# A Minibinder on an Antidote Protein of the HigA Family

Target, the addiction module antidote protein of the HigA family from Enterobacteriaceae (possibly one domain of it): MKVNELAELLHIHRNSVSTLINNNRKLTTEMAFRLAKVFDTTVDFWLNLQAAVDLWEVENNMRTQEELGRIETVAEYLARREERAKKVA

Starting design, a minibinder of 63 residues: NEEKKKEKPSSEGVDFVISKIKEALKSGRSIPEILEEIRTELKPYFSPEALEFFLEILKIILQ

The predicted pose of the binder on its target:
Amino acid sequence: MKVNELAELLHIHRNSVSTLINNNRKLTTEMAFRLAKVFDTTVDFWLNLQAAVDLWEVENNMRTQEELGRIETVAEYLARREERAKKVA
Amino acid sequence: NEEKKKEKPSSEGVDFVISKIKEALKSGRSIPEILEEIRTELKPYFSPEALEFFLEILKIILQ
Repeated sequence: MKVNELAELLHIHRNSVSTLINNNRKLTTEMAFRLAKVFDTTVDFWLNLQAAVDLWEVENNMRTQEELGRIETVAEYLARREERAKKVA
Repeated sequence: NEEKKKEKPSSEGVDFVISKIKEALKSGRSIPEILEEIRTELKPYFSPEALEFFLEILKIILQ
């Protein structure tokens, strides 16, 4: 498909199509509305698609998963903070 | 006799596409293979040209 045809169909500037094609931007909510109109789908379809990709990227980033493994829950943090207060008192 | 589906993409069609994409991402299947399966499933809902536009957008989103 030509960039110009996509831009005309979506009623957007061709620079915005080039940005999407070159993966400089994730699918925005506004773009999801335009795609839903063009293809006569729900907006939720496009948003769920982007969410599935985003979730996969985080779930498969090993550095991020290691960092997440070090994050405490609020309950864990509060318990640790209480223990510190007892030592000082 | 072939029987064409008369409806636009329904929640069933949308669920199929999302399910296929999630499945493929987990298993590491190639994007071209996934897109071909989606093409086959969505043929009754789109003209050939509209289907090509749809698949191009999916390809861009998926890389």

In bacteria, antidote proteins of this kind neutralize a partner toxin. Every structure and every verdict on binding below is computed; nothing has been measured.

The site on the target is largely nonpolar. F39, F45, W46 and L49 form its center, with L6, L9, L20, L27 and L35 nearby and A52, V53 and W56 toward one side. D40 adds a negative charge at the edge. The starting binder covers this surface with two helices. Helix 1 supplies V14, V17, I18, I21, K22 and L25, while helix 3 supplies F53, F54, E56, I57, L58, I60 and I61. Two loop residues, K8 and F46, also take part, with K8 forming a salt bridge to D40.

Each design below is made from the incumbent, the best design so far, and compared with it.

## F53L and L62R

Quick pass on F53L with L62R, both in helix 3: the pair is predicted to hurt binding, and the incumbent stays. The binder's F53 lies against E5, L9 and F39 of the target, and L62 makes light contact with L49 and V53. Neither replacement is placed reliably in the model. A likely contributor is the positive charge that R62 brings to nonpolar neighbors, though the pair does not separate the two effects.

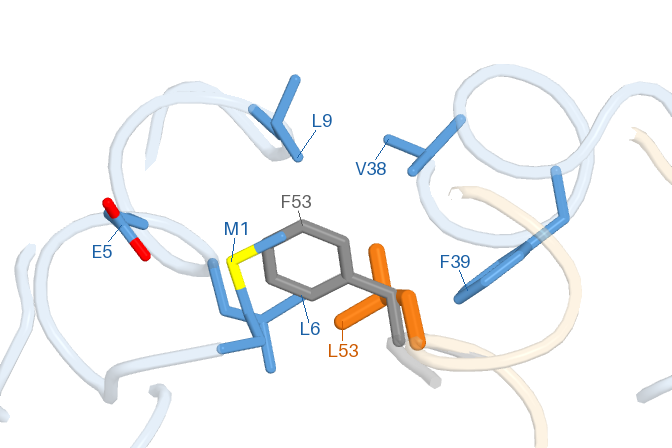
F53L beside the target's E5, L9 and F39, with the old side chain gray, the new one orange and the target's residues blue. Here and below, any dashes link polar atoms that lie close in one sampled model; the description keeps to bonds found in a majority of the models.

## F53Y, F54Y and E56P

With F53Y, F54Y and E56P in helix 3, this binder is predicted to grip the target far worse, so the incumbent stays. F54 rests on F39, F45 and W46, next to F53's contacts, and E56 touches M1. All three new residues lack a dependable position. Proline disfavors a helix interior, which may matter most here, but the two added hydroxyls were not tested apart from it.

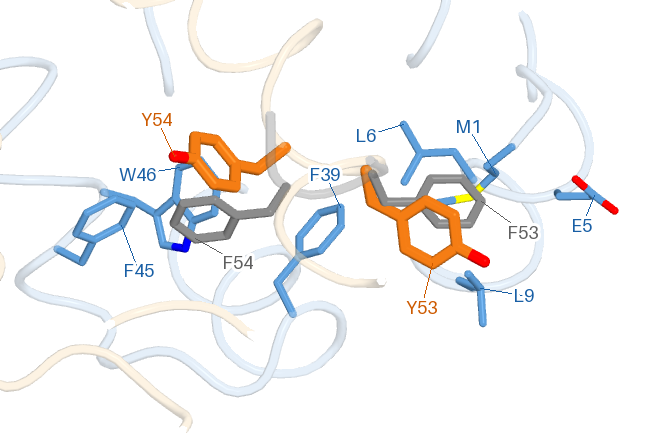
F54Y and F53Y near the target's E5, L9, F39, F45 and W46.

## L58V

L58V, in helix 3, yields a binder that is predicted to grip the target more firmly than the incumbent does, and it becomes the new incumbent. L58 touches F45; the shorter V58 meets W46 and L49 instead. Q63, at the binder's end, also gains a hydrogen bond from its backbone to N23. The smaller side chain probably suits this spot better, and as the only edit, it can be credited with the gain.

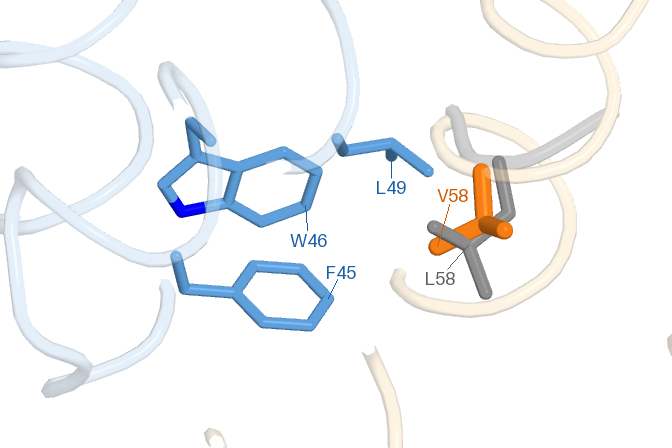
L58V against the target's F45, W46 and L49.

## K8I, I57Y and Q63H

It is the variant with K8I in a loop, I57Y in helix 3 and Q63H at the chain's end that is assessed here, and its binding is predicted to be far weaker than the incumbent's. The incumbent stays. K8 pairs its positive charge with D40, I57 sits among L6, L35, F39 and W46, and Q63 bonds to N23. None of the three replacements has a trustworthy position. Isoleucine cannot form K8's salt bridge, a plausible part of the loss, but the edits are not separated.

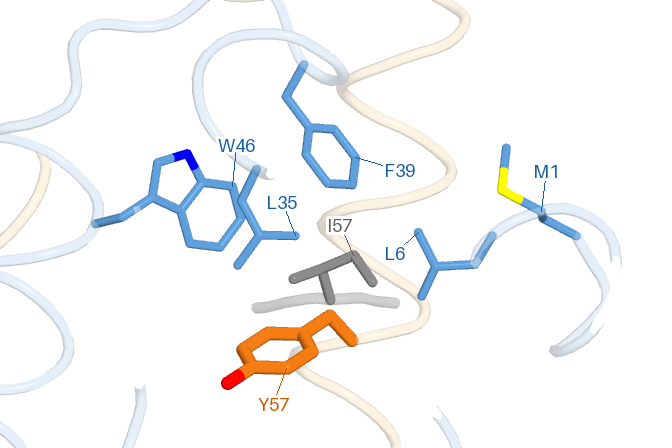
I57Y among the target's L6, L35, F39 and W46.

## I21G, F46H and I60V

I21G in helix 1, F46H in a loop and I60V in helix 3 render the binder far less potent at binding the target, according to the prediction, and the incumbent is kept. I21 covers L49, and G21 reaches nothing steadily. F46's slight contact with F39 disappears, and V60 keeps I21 of the target but loses L20. The binder's I18 also lets go of L49, and Q63 loses its bond to N23. The shared theme is probably lost nonpolar contact, with no telling which edit costs most.

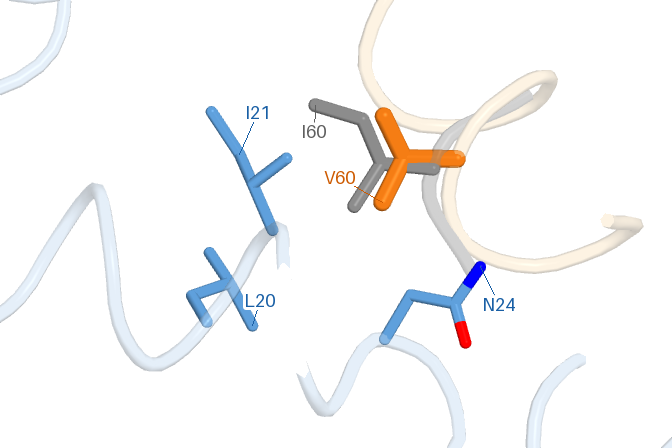
I60V beside the target's L20 and I21.

## I18V and F54V

The modeled complex suggests that I18V in helix 1 with F54V in helix 3 greatly loosens binding to the target, so the incumbent remains. I18 spans F45, N48 and L49, but V18 holds only N48. F54 covers F39, F45 and W46, but V54 holds only F39. F46 picks up T41, while V58 loses W46. Two smaller side chains appear to leave the aromatic center under-covered, though their shares are unknown.

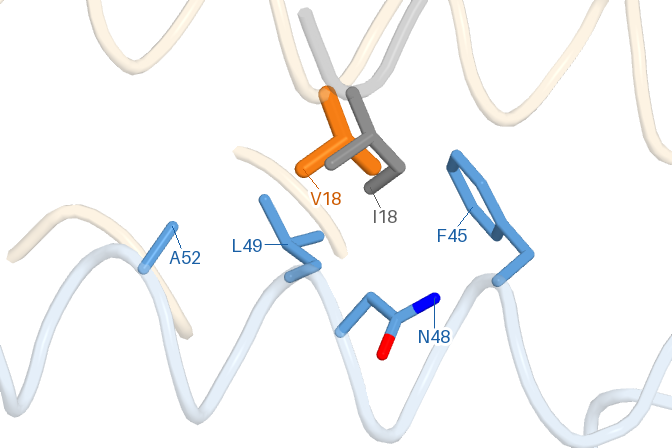
I18V near the target's F45, N48 and L49.

## I57W

Quick pass on I57W, a single edit in helix 3: it is predicted to hurt binding badly, and the incumbent stays. I57 nestles among L6, L35, F39 and W46, whereas W57 has no settled place in the model. Since tryptophan is nonpolar enough for such company, its bulk is the likelier problem.

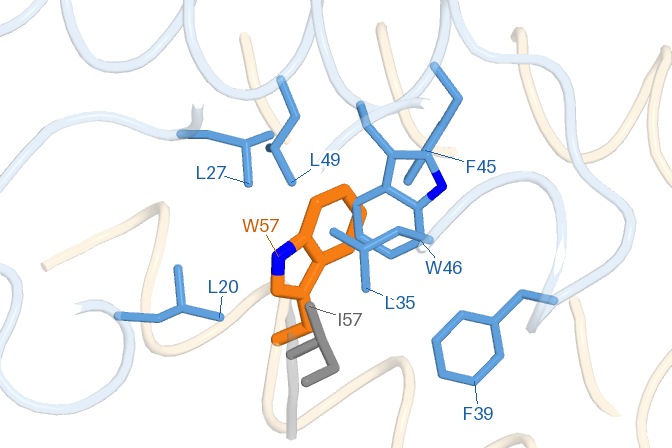
I57W, laid onto the earlier design's pose, near the target's L35, F39 and W46.

## V14F and I57R

With V14F in helix 1 and I57R in helix 3, this binder is predicted to grip the target far worse, and the incumbent is retained. V14 touches F45, and I57 has the nonpolar surroundings already described. Neither new side chain is positioned with confidence. A charged arginine among L6, L35, F39 and W46 is a probable cause, but the part played by F14 stays open.

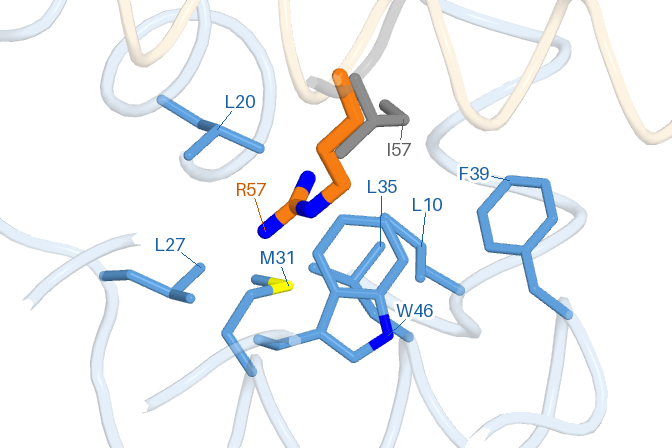
I57R, laid onto the earlier design's pose, near the target's L35, F39 and W46.

## I18L and F54L

I18L in helix 1 and F54L in helix 3 yield a binder that is predicted to grip the target less firmly than the incumbent, which stays in place. L18 keeps N48 and L49, and L54 keeps F39 and W46, but both lose F45. That shared loss may explain the result, even though both replacements are nonpolar. The pair does not show which position matters more.

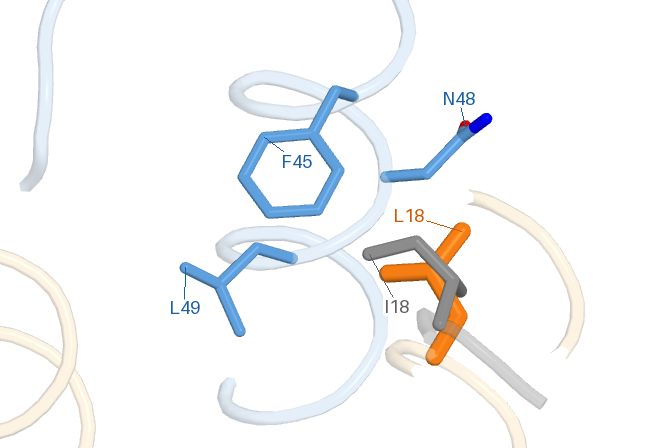
I18L against the target's F45, N48 and L49.

## V14Q and V17T

It is the variant with V14Q and V17T, both in helix 1, that is assessed here, and its binding is predicted to be stronger than the incumbent's. It becomes the new incumbent. V14 and V17 each touch F45. Q14 keeps that contact, adds T41 and forms hydrogen bonds with T42, including one to its backbone. T17 still rests on F45. The new polar bonds are the likeliest source of the gain, although T17 came along with them.

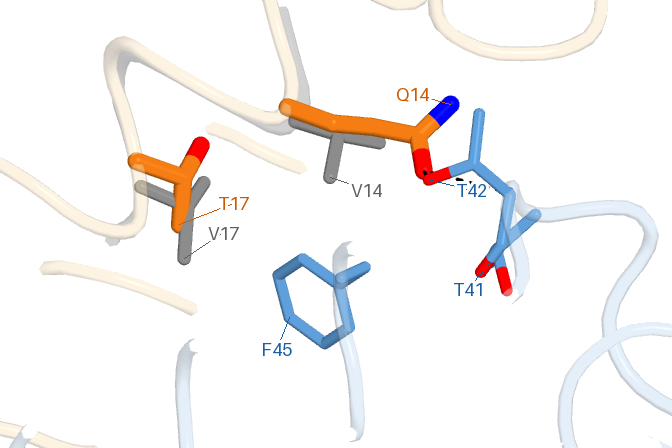
V14Q and V17T beside the target's T41, T42 and F45.

## E52D

E52D, in helix 3, renders the binder neither more nor less potent at binding the target, as far as the prediction can tell, and the incumbent stays. E52 has no steady partner on the target, and D52 only grazes M1. Q63's backbone bond to N23 is lost without a visible penalty. The edit keeps the negative charge and changes little at the interface, in keeping with the flat result.

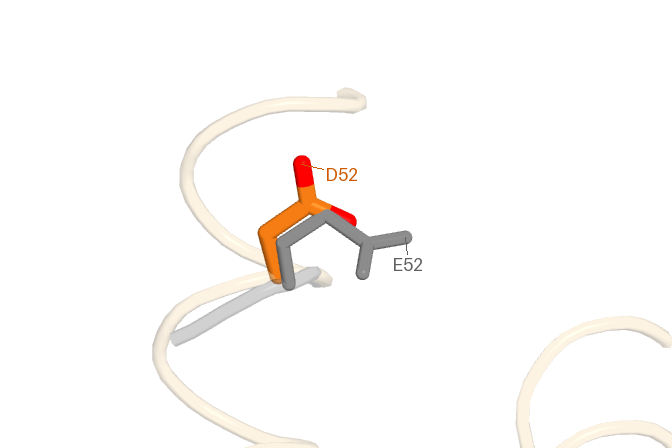
E52D, with no target residue close enough to be drawn.

## V58Y

The modeled complex suggests that V58Y, in helix 3, greatly loosens binding to the target, and the incumbent is kept. V58 fits against W46 and L49, while Y58 cannot be placed with confidence. Tyrosine is much larger than valine and carries a hydroxyl, so it is probably a poor match for the space available.

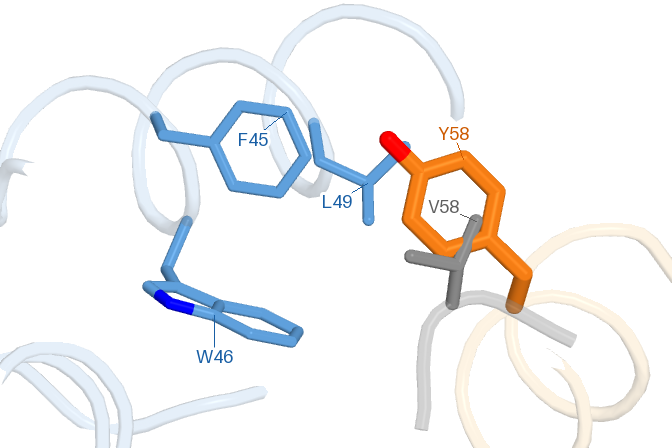
V58Y near the target's F45, W46 and L49.

## K22R, K26D and F54G

Quick pass on K22R and K26D in helix 1 with F54G in helix 3: the set is predicted to hurt binding badly, and the incumbent stays. R22 keeps K22's contact with A52. K26 lightly touches W56, but D26 puts a negative charge near the target's E59. G54 retains only a trace of F54's contact with F39 and W46, and none with F45. Lost aromatic surface and like charges could both contribute.

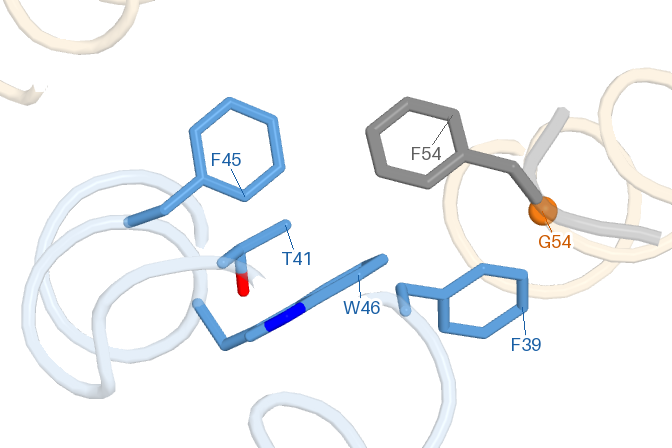
F54G facing the target's F39, F45 and W46.

## L62E

With L62E, near the end of helix 3, this binder is predicted to grip the target far worse, so the incumbent remains. L62 makes only light contact with L49 and V53, yet E62 has no reliable position at all. Here the edit stands alone, and the likely reason is a negative charge set against nonpolar neighbors.

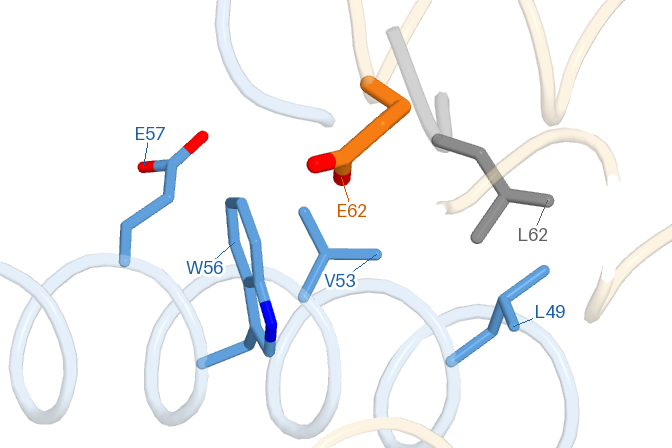
L62E near the target's L49 and V53.

## L25V and E56M

L25V in helix 1 and E56M in helix 3 yield a binder that is predicted to grip the target less firmly than the incumbent, which is kept. V25 preserves both the contact with W56 and the backbone hydrogen bond to it. M56 stays on M1 and adds L6, while F53 loses M1. These contacts do not account for the decline.

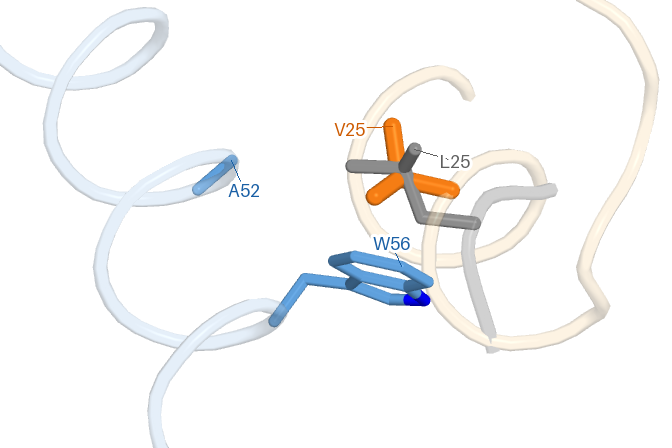
L25V beside the target's A52 and W56.

## F53L, E56F and I57A

It is the variant with F53L, E56F and I57A, all in helix 3, that is assessed here, and its binding is predicted to be stronger than the incumbent's. It becomes the new incumbent. L53 trades M1 and E5 for K2 while keeping F39. F56 covers K2, V3 and L6, and A57 gives up L6 and L35 but holds F39 and W46. V58 regains F45 and L62 settles on L49, while Q14 loses F45 and Q63 loses N23. E49 now sits near E5, a pairing of like charges. The gain may come from the nonpolar surface F56 adds, but the three edits are not separated.

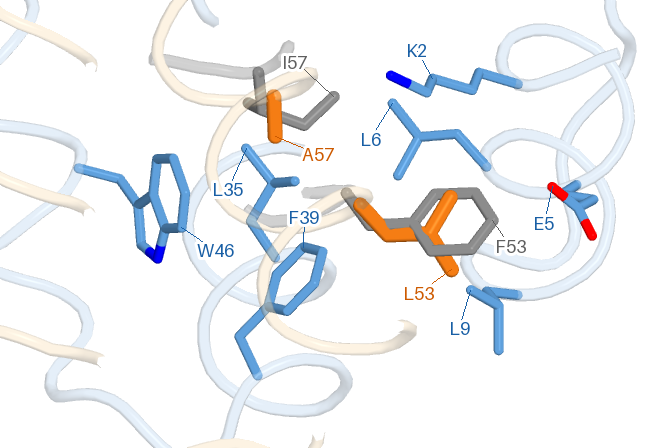
I57A and F53L near the target's K2, L6, L35, F39 and W46.

## The Final Design

This last incumbent is the best design overall, and its binding is predicted to be far stronger than the starting binder's. It carries V14Q, V17T, F53L, E56F, I57A and L58V.

Final design: NEEKKKEKPSSEGQDFTISKIKEALKSGRSIPEILEEIRTELKPYFSPEALELFLFAVKIILQ

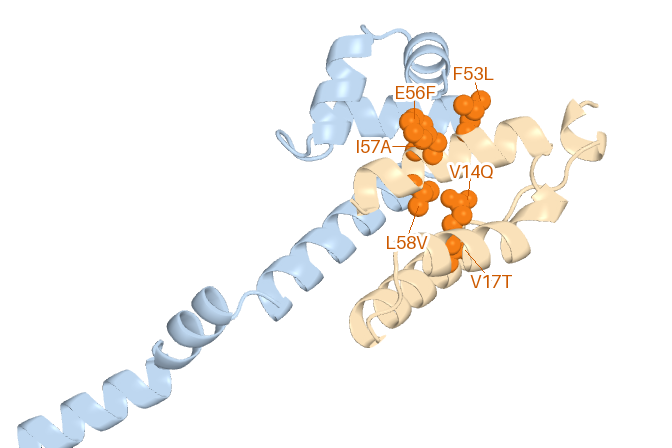
The whole final complex, with the target pale blue, the binder pale orange and the side chains that differ from the start shown as orange spheres.

## What This Target Wants from a Binder

The predictions favor a nonpolar face on helix 3, fitted closely to F39, F45, W46 and L49. Position 58 wants a small nonpolar side chain: valine improves on leucine, and tyrosine fares far worse, each as a lone edit. Position 57 also favors modest size. Tryptophan alone is heavily penalized, tyrosine and arginine appear only in much weaker designs, and alanine belongs to an improved trio. Position 62 should stay leucine, since glutamate alone is costly and arginine appears in a weaker pair.

Phenylalanine looks best at 54. Tyrosine, valine, leucine and glycine there all accompany losses, though never alone. Position 53 is less clear, because leucine occurs in both a weaker and a stronger design. At 56, phenylalanine joins a gain, while proline and methionine join losses.

On helix 1, isoleucine at 18 and 21 appears worth keeping, with the same caution about combined edits. Glutamine at 14 suits the polar edge at T41 and T42, and threonine at 17 is tolerated beside it. Lysine at 8 offers a fitting charge for D40. Position 52 seems permissive, at least to aspartate, and Q63's bond to N23 looks dispensable.

What to avoid, then, is charge against the nonpolar center, bulk at 57 and 58, and proline within helix 3. The closeness of E49 to E5 is a remaining blemish that these designs leave untested.